# Antibody design review: a YtkA-like domain from Acetobacter

The target was a YtkA-like domain-containing protein from Acetobacter, and the sequence used may represent one domain of it.

Target: MADFTFKRGTTFLITCIVQDRTGVPVDLGRVRVAADLRDAQNTLIAPLEASVVPDQPGTYTLAYPGDTSGWPLTVLRTDVQFTDLDGTIMQTQTITIAVVDRVTQ

The binder was an antibody Fv, with a heavy chain (HC) and a light chain (LC).

Starting design: VH: EVQLQESGPGLVKPSETLSLTCTVSGFSVSSATISWVRQPPGKGLEWLGVMYIEGETGYNSVFKSRLTISKDNSKNQVSLKLSSVTAADTAVYYCARLDKSKSTTAYWGQGTLVTVSS VL: DIVLTQSPDSLAVSLGERATINCRASESLLYFDIEQLHWFQQKPGQPPKLLIYRASNRASGIPDRFSGSGSRTDFTLTISSLQAEDVAVYYCHQRKSLILTFGGGTKVEIK

Predicted complex (target, then binder):
């Protein structure tokens, strides 16, 4: 079972919070955030636009600005990459998203 | 081999600008994070600022209004300018490079003494 | 700026005995689950030398009598059996924030 479900043709926008192991939000002021959506064959389906939310510690959004109606009906994978000002790369665990059709059109 | 060498005038008059250069070898300044640190005689280490790989800088808030760090990739150099100096700015000045695998400065220059005196 | 408070300011220890140096941070030094607290040794006329990185990891070539411990705001450098060559000033250093800072230093001497 996938971690999440997404109905293609709708707007892809999720809000995320990264915390340390004590539950304190991580200061994102010194990192860049990137994420891709890929299928099981590692084919790029959607590069996500990542944005740090000002004045909300540890908070960022992942969005796709384009039309999602053409996305394949399959399970996509994503993770989040943080790159600090020194080029050090930190990666989140991979999550899965099942792409399905809308009922209401 | 990673090397850093500080250079500049050893004597600076009060109210003038202290100007130092860190010349590096064994690596490219375009791919390194370089900090400036100073030590007044008989006192502790005082971090001044940092030049990150992407060209962003971070300055100690005490010195921010007087401090400029810049780099020249073609000369493989990082420069420090500290304006409006007083005797309190007399110190040994170091440049140092980050070791990413350790998340801290592991490579240091020998340091250069700058004396602020009339 | 994150303030690092070292104690004691100076410490006299007999050869072969344990030396303990404390560093307290004004806020947690945890960043992406990494303790961003580092220890340096400085002998007269020399630049600082990295001893311990990320709170507890010995740098290359550092003898095992040096160890670091602690987390978040409270950190300790221990020299398990002090030797004559260990006479130096020891500094803690944080790299959690964009503005880096050092502790005030602890001078270690032979008693």
């Amino acid at each position: 079972m996938a971690d999440f479900t997404f109905k293609r043709g709708t707007t892809f926008l999720i809000t995320c919070i990264v915390q340390d192991r004590t539950g304190v939000p991580v200061d994102l002021g010194r990192v860049r955030v990137a994420a891709d959506l890929r299928d099981a064959q590692n084919t790029l389906i959607a590069p996500l636009e990542a944005s740090v939310v000002p004045d909300q510690p540890g908070t960022y959004t992942l969005a796709y600005p384009g039309d999602t109606s053409g996305w394949p009906l399959t399970v996509l994978r994503t993770d989040v990459q943080f790159t600090d000002l020194d080029g050090t790369i930190m990666q989140t665990q991979t999550i899965t998203i099942a792409v399905v059709d809308r009922v209401t059109q | 081999e990673v090397q850093l060498q500080e250079s500049g005038p050893g004597l600076v008059k009060p109210s003038e600008t202290l100007s130092l250069t860190c010349t590096v070898s064994g690596f490219s300044v375009s791919s390194a994070t370089i900090s400036w640190v100073r030590q007044p005689p008989g006192k502790g280490l005082e971090w001044l600022g940092v030049m990150y790989i992407e060209g962003e800088t971070g300055y100690n808030s005490v010195f921010k209004s007087r401090l400029t760090i810049s780099k020249d990739n073609s000369k493989n150099q990082v420069s420090l300018k500290l304006s409006s100096v007083t005797a309190a700015d007399t110190a040994v000045y170091y440049c140092a490079r980050l070791d990413k695998s350790k998340s801290t400065t592991a490579y240091w220059g020998q340091g250069t003494l700058v004396t602020v005196s009339s | 700026d994150i303030v690092l408070t070292q104690s004691p300011d100076s410490l006299a220890v007999s050869l072969g005995e344990r030396a303990t140096i404390n560093c307290r941070a004004s806020e947690s030094l945890l960043y992406f689950d990494i303790e961003q607290l580092h220890w340096f040794q400085q002998k007269p006329g020399q630049p600082p030398k990295l001893l311990i990185y990320r709170a507890s990891n010995r740098a290359s070539g550092i003898p095992d009598r040096f160890s670091g411990s602690g987390s978040r705001t409270d950190f300790t450098l221990t020299i398990s059996s002090l030797q004559a060559e260990d006479v130096a000033v020891y500094y803690c250093h944080q790299r959690k924030s964009l503005i880096l800072t050092f502790g005030g230093g602890t001078k270690v001497e032979i008693k």

Numbering is sequential along each chain, and residues without an HC or LC prefix belong to the target. All structures and shifts in binding were predicted by computer, not measured.

The site combined charged loop residues, including D20, R21, D27, R30 and D86, with hydrophobic ones such as V26, V31, F82, L85 and M90. Initially, the LC's CDR-L1 lay against R21 and the hydrophobic patch around F82, CDR-L3 met R30 and D86, and the HC loops gathered around L85 and D86. Each trial modified the incumbent, the best design up to that point.

## 1. HC G58S + HC S103R + LC R95K

Neither HC G58 nor HC S103 had a steady target contact. LC R95 formed a salt bridge with D86 and a backbone hydrogen bond to R30, whose positive charge lay near its own.

The variant was predicted to bind more tightly and became the incumbent. LC K95 kept the salt bridge but lost both the hydrogen bond and the like-charge encounter. HC R103 grazed T88 and M90, while HC S58 made no steady contact. Reduced repulsion may have helped, though no change was isolated.

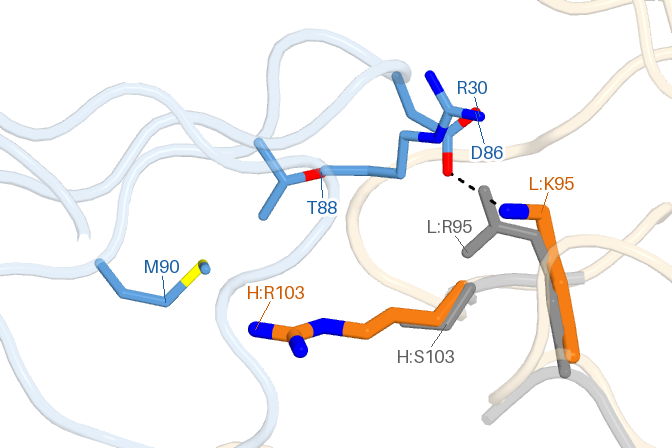
LC R95K and HC S103R near R30, D86, T88 and M90, with old side chains in gray, new ones in orange and target residues in blue. Each close-up shows one of several predicted models, with close polar atoms joined by dashes; the text goes by what most predictions agree on, which may be fewer bonds.

## 2. HC L98I + HC K100N + LC F32V

HC L98 rested against D86 and HC K100 against G87. LC F32 sat among V26, L28, F82 and M90.

Predicted affinity decreased sharply, and the complex could not be modelled reliably. Valine may have been too small to fill the phenyl ring's place, and removing the HC lysine took positive charge away from the D86 loop.

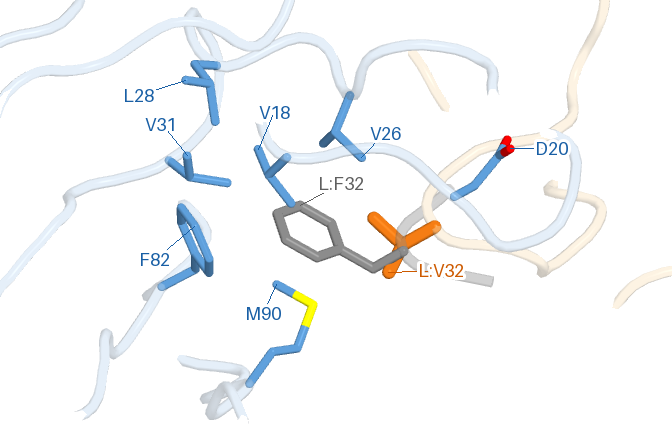
LC F32V among target residues including V26, L28, F82 and M90.

## 3. HC T33N + LC L30E + LC F32I

HC T33 hydrogen-bonded to D86 and packed against it. LC L30 lay against D20 and R21, and LC F32 occupied the hydrophobic patch.

Computed binding went down steeply, leaving no dependable pose. Isoleucine is hydrophobic but lacks a flat ring, and the new glutamate could have been repelled by D20. Either might have contributed.

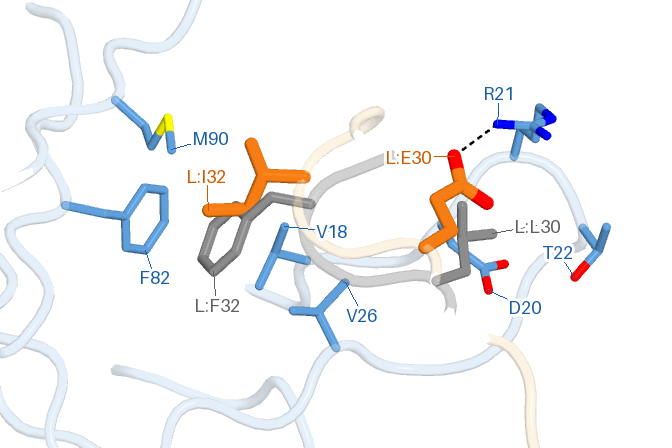
LC F32I and LC L30E near D20, R21, V26, F82 and M90.

## 4. LC Y31G + LC F32Y + LC L98Y

LC Y31 packed against V26 and hydrogen-bonded to the D27 backbone. Beside it, LC F32 contacted the hydrophobic patch, while LC L98 leaned on R30.

This set was predicted to diminish binding greatly, and the binder's placement became uncertain. Glycine removed an aromatic side chain and probably loosened CDR-L1, while LC Y32 may have brought a hydroxyl into nonpolar surroundings.

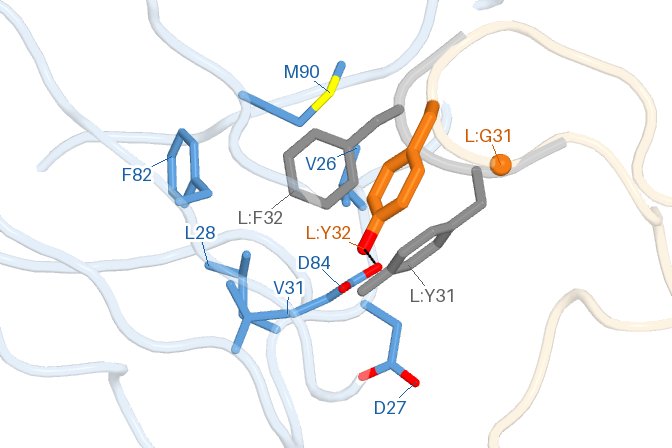
LC F32Y and LC Y31G near V26, D27, F82 and M90.

## 5. HC I53L + HC E54T + HC L98I

HC I53 and HC L98 both packed against D86. HC E54 had no steady partner in this incumbent.

Predicted affinity was essentially unchanged, so the incumbent stayed. HC L53 still met D86, HC T54 brushed L85, and HC I98 only skimmed D86, which HC K100 now contacted. Swapping leucine and isoleucine preserves size and hydrophobicity, and the glutamate apparently had little to lose here.

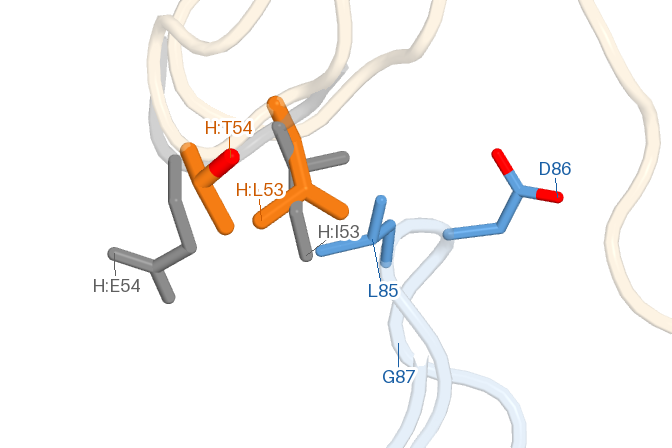
HC I53L and HC E54T beside L85, D86 and G87.

## 6. HC T33H + HC L98D + LC Y31N

HC T33 hydrogen-bonded to D86, with HC L98 against the same residue. LC Y31 engaged V26 and the D27 backbone.

The variant was predicted to bind much more weakly and yielded no trustworthy structure. An aspartate beside D86 would be expected to repel it, histidine could have crowded it, and asparagine offered V26 less surface than tyrosine.

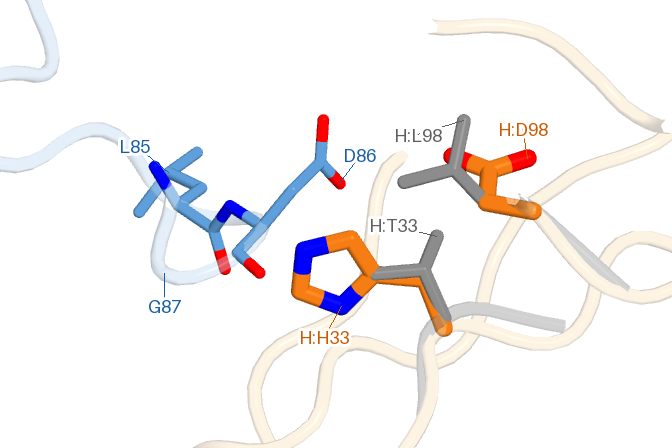
HC T33H and HC L98D, overlaid on the incumbent's pose, beside L85, D86 and G87.

## 7. HC Y52F + HC R103L + LC D33Y

HC Y52 packed against L85 and D86, and HC R103 grazed T88 and M90. LC D33, despite lying against the like-charged D20, held R21 through a salt bridge and hydrogen bonds involving both backbones.

Computed binding fell a long way. HC F52 preserved the tyrosine's contacts and HC L103 packed against T88, but LC Y33 left R21 for M90. The new packing probably could not replace the polar network at R21.

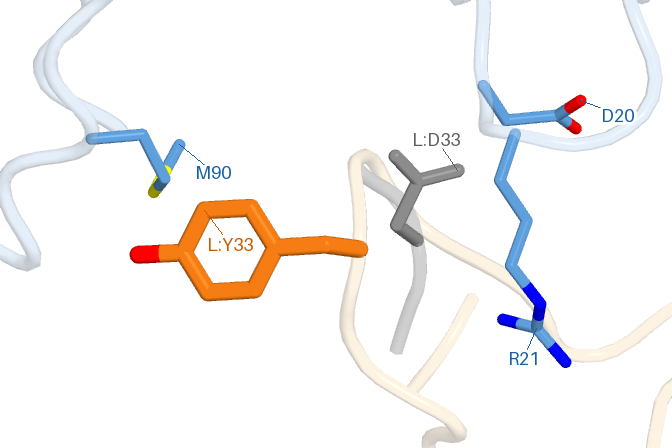
LC D33Y with D20, R21 and M90.

## 8. HC E56D + HC R103L + LC D33Y

HC E56 formed a salt bridge with R30 and touched L85. HC R103 lay lightly on T88 and M90, and LC D33 was paired with R21.

These changes were expected to hurt binding severely. LC Y33 retained a backbone hydrogen bond to R21 but no salt bridge, and the shorter HC D56 lost R30 and scarcely reached L85. HC L103 again met T88. Lost charge pairing was a plausible cause, although LC D33Y was never tested apart from HC R103L.

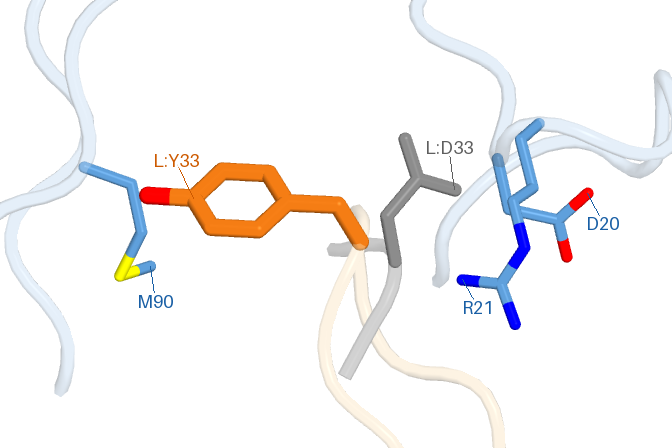
LC D33Y in this variant, alongside D20, R21 and M90.

## 9. HC Y52M + LC F32I + LC E35Y

HC Y52 covered L85 and D86, LC F32 sat in the hydrophobic patch, and LC E35 formed a salt bridge with R21.

Predicted affinity dropped markedly, with no reliable binding mode. Removing aromatic rings from both chains along with an acidic partner for R21 may have weakened several parts of the interface at once.

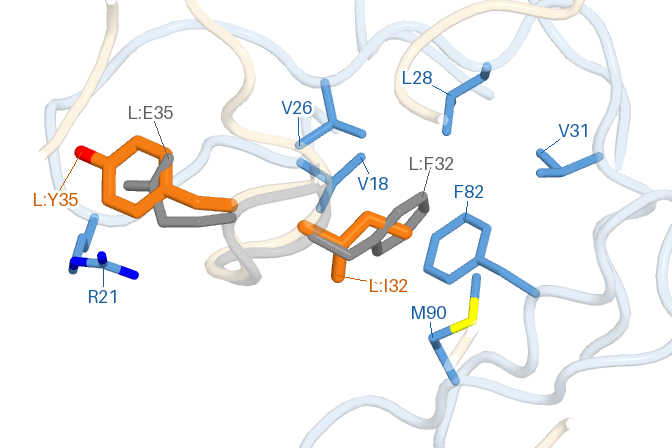
LC F32I and LC E35Y, overlaid on the incumbent's pose, near R21, V26, F82 and M90.

## 10. HC Y52L + HC K100W + LC D33L

HC Y52 lay on L85 and D86, HC K100 touched G87, and LC D33 bonded to R21.

The design was predicted to bind far more weakly, and its pose was unresolved. Leucine cannot pair with arginine's charge as aspartate does, and a bulky tryptophan may have fitted poorly beside G87.

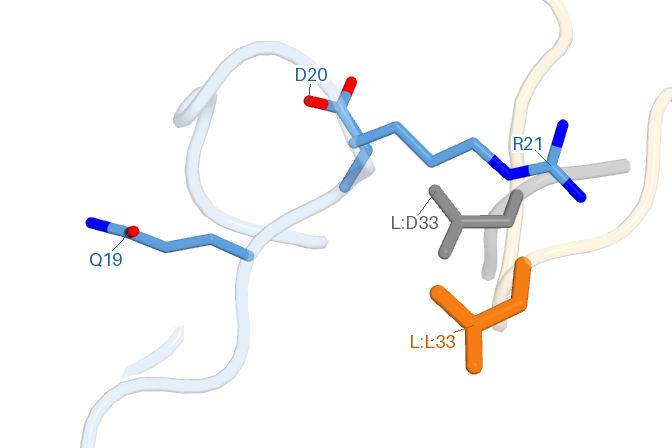
LC D33L next to Q19, D20 and R21.

## 11. LC E35D + LC K95G + LC L98D

LC E35 and LC K95 formed salt bridges with R21 and D86, respectively. LC L98 packed against R30.

Computed binding went down heavily, and no convincing complex emerged. Glycine removed the positive partner of D86, while LC D98 could have added repulsion nearby. LC D35 kept its charge but may have fallen short of R21.

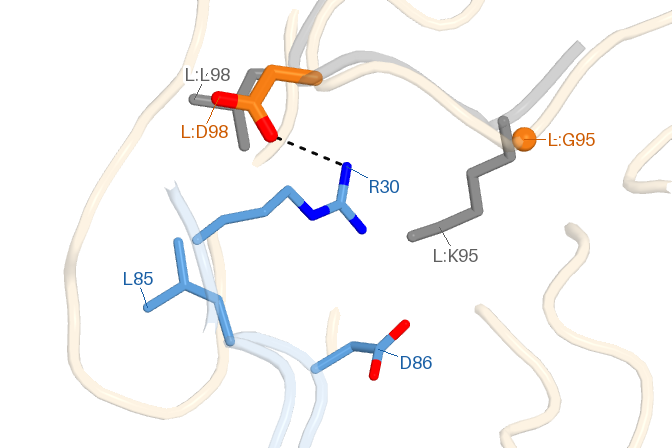
LC L98D and LC K95G near R30, L85 and D86.

## 12. HC R103K + LC L30F + LC D33R

HC R103 made only glancing contact with T88 and M90. LC L30 and LC D33 both lay against D20 and R21, with the aspartate supplying a salt bridge.

The combination was predicted to diminish binding drastically, leaving the arrangement in doubt. Reversing the charge opposite R21 seemed the likeliest cause, despite the nearby D20, though the larger LC F30 might also have crowded the loop.

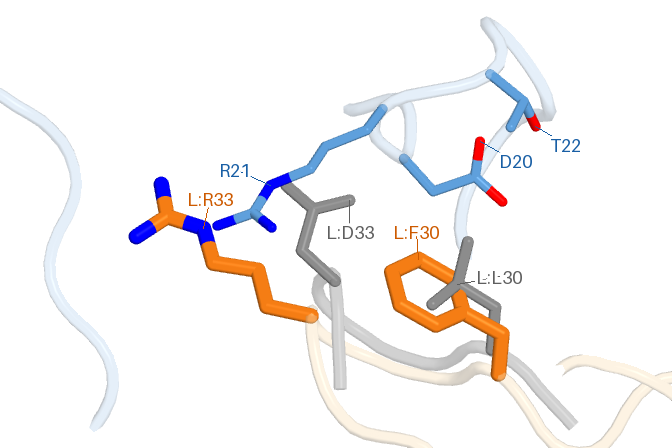
LC L30F and LC D33R beside D20, R21 and T22.

## 13. HC L98I + LC K95R + LC L100D

HC L98 packed against D86, and LC K95 formed a salt bridge with it. LC L100 had no steady target contact.

Predicted affinity increased substantially, and this design became the incumbent. The restored LC R95 kept the salt bridge without its earlier like-charge encounter with R30. HC I98 only skimmed D86, and LC D100 made no steady contact.

Elsewhere, HC I53 gained a backbone-to-backbone hydrogen bond with L85, HC K100 met D86, and LC S97 hydrogen-bonded to D27, while a few contacts, including HC Y52 with D86, lapsed. The loops may have settled into a better fit, but the contacts did not reveal which change was responsible.

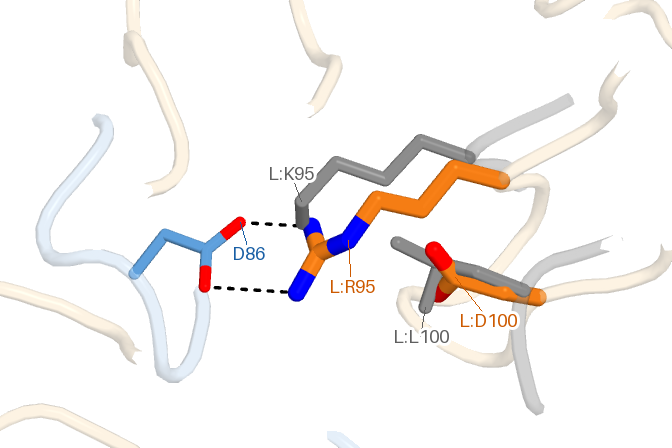
LC K95R and LC L100D shown with D86.

## 14. HC I53L + HC E54T + HC R103S

In the new incumbent, HC I53 packed against D86 and bonded to the L85 backbone. HC E54 formed a salt bridge with R32, and HC R103 grazed T88.

Computed binding went down. HC L53 kept D86 but lost the backbone bond, HC T54 merely brushed R32 and L85, and HC S103 had no steady partner. HC K100 also lost D86 and G87. The CDR-H2 changes tolerated in trial 5 perhaps cost more now that there were polar bonds to break, although HC R103S could have contributed.

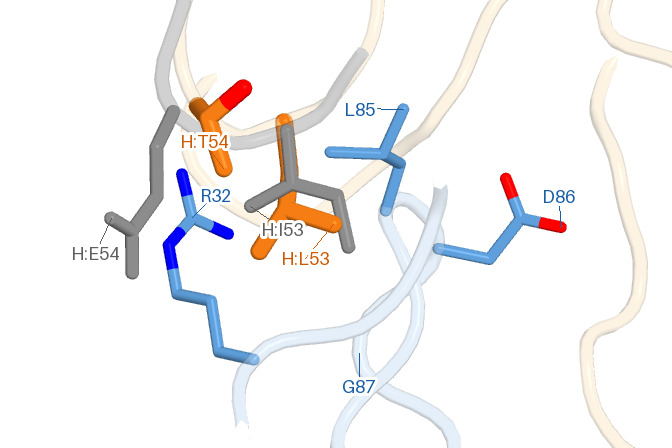
HC I53L and HC E54T near R32, L85, D86 and G87.

## 15. HC T33R + HC E54L + HC S58T

HC T33 hydrogen-bonded to D86, HC E54 paired with R32, and HC S58 now hydrogen-bonded to R30.

The variant was predicted to bind much more weakly. HC R33 bonded to the backbones of L85 and D86 without forming a salt bridge, and HC I53 lost both residues. HC L54 had no steady contact, and HC T58 only grazed R30 and L85. The long arginine may have displaced CDR-H2, compounding the loss of polar partners for R30 and R32.

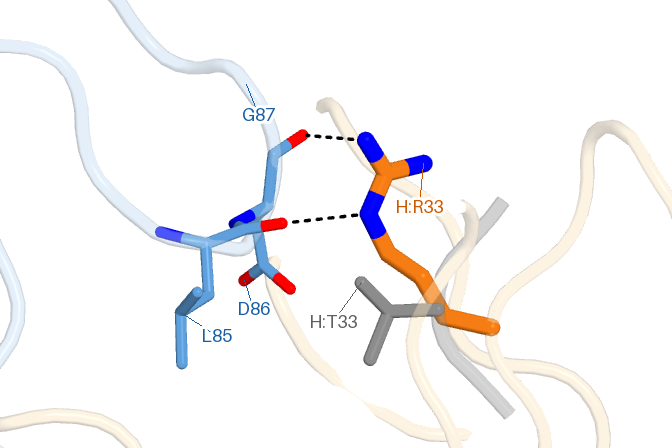
HC T33R beside L85, D86 and G87.

## 16. HC E54K + HC S58G + LC Y31R

HC E54 and HC S58 engaged R32 and R30, respectively. LC Y31 packed against V26 and D27 and bonded to the D27 backbone.

Predicted affinity decreased. Neither HC K54 nor HC G58 held a steady contact, and the bond between HC I53 and L85 disappeared. LC R31 hydrogen-bonded to the D27 and G29 backbones but gave up the ring's packing. Adding positive charge near an arginine-rich surface probably did not help.

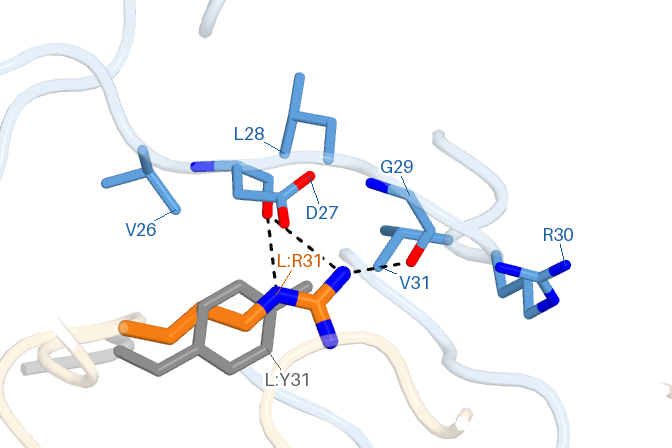
LC Y31R along the target segment from V26 to V31.

## 17. HC Y52F + HC I53L + HC E56D

HC Y52 and HC E56 packed against L85, while HC I53 bonded to its backbone and touched D86.

These conservative changes were expected to hurt binding. HC F52 still met L85 and HC L53 still met D86, but the backbone bond was gone and HC D56 hardly reached L85. LC S97 also lost D27, and LC L98 lost D86. Small differences in side-chain shape may have shifted the fit across both chains.

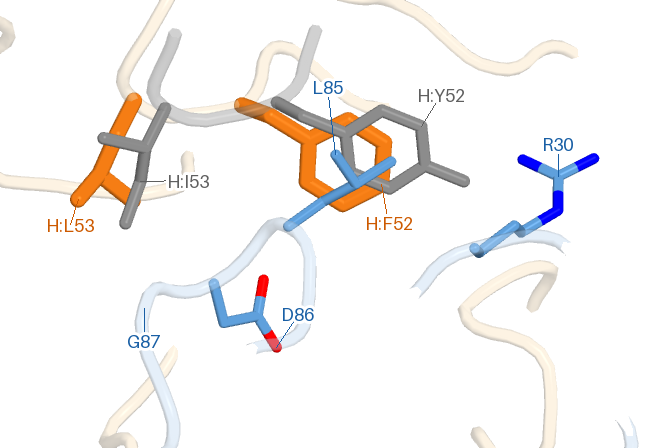
HC I53L and HC Y52F near R30, L85, D86 and G87.

## 18. HC I53F + HC K100E + LC D33L

HC I53 engaged L85 and D86, HC K100 packed against D86 and G87, and LC D33 held R21.

Computed binding declined steeply, and the Fv could not be placed with confidence. Glutamate likely repelled D86, phenylalanine may have crowded that loop, and leucine removed a charged partner of R21.

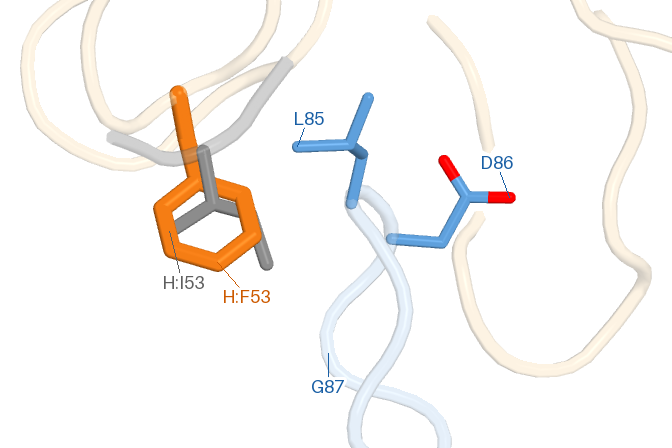
HC I53F beside L85, D86 and G87.

## The best design and what the target wants

The design from trial 13 was the best overall, with a confidently modelled interface and much tighter predicted binding than the start. It carried HC G58S + HC L98I + HC S103R + LC L100D, with LC R95 restored.

Final design: VH: EVQLQESGPGLVKPSETLSLTCTVSGFSVSSATISWVRQPPGKGLEWLGVMYIEGETSYNSVFKSRLTISKDNSKNQVSLKLSSVTAADTAVYYCARIDKSKRTTAYWGQGTLVTVSS VL: DIVLTQSPDSLAVSLGERATINCRASESLLYFDIEQLHWFQQKPGQPPKLLIYRASNRASGIPDRFSGSGSRTDFTLTISSLQAEDVAVYYCHQRKSLIDTFGGGTKVEIK

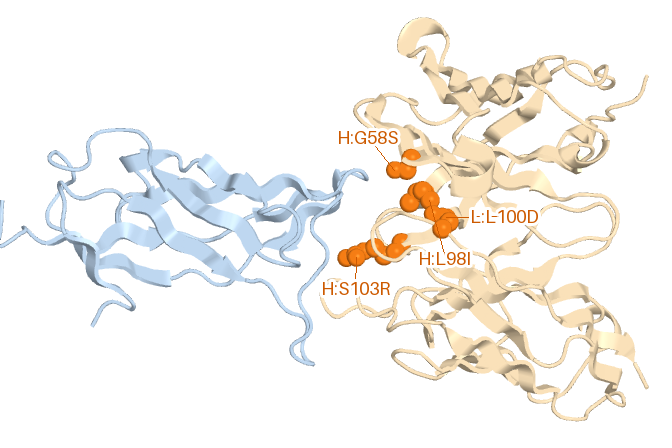
The whole final complex, with the target in pale blue, the binder in pale orange and side chains that differ from the start as orange spheres.

Because changes always came in groups, preferences at single positions remained inferences. The predictions favored phenylalanine at LC 32 against V26, V31, F82 and M90, flanked by LC Y31 on V26 and D27. Opposite R21, they favored the acidic LC D33 and LC E35. Every variant replacing LC F32 or LC D33 was predicted to bind far more weakly.

Around D86, they favored a small hydrogen-bonding residue at HC 33, positive side chains at LC 95 and HC 100, and aliphatic ones at HC 98 and LC 98. L85 was best served by HC Y52, HC E56 and the backbone of HC I53. HC E54 paired with R32, HC S58 hydrogen-bonded to R30, and LC S97 linked D27 and R30.

The predictions argued against acids or extra bulk beside D86, hydrophobic or positive replacements for the acids facing R21, and loss of the CDR-L1 aromatic rings.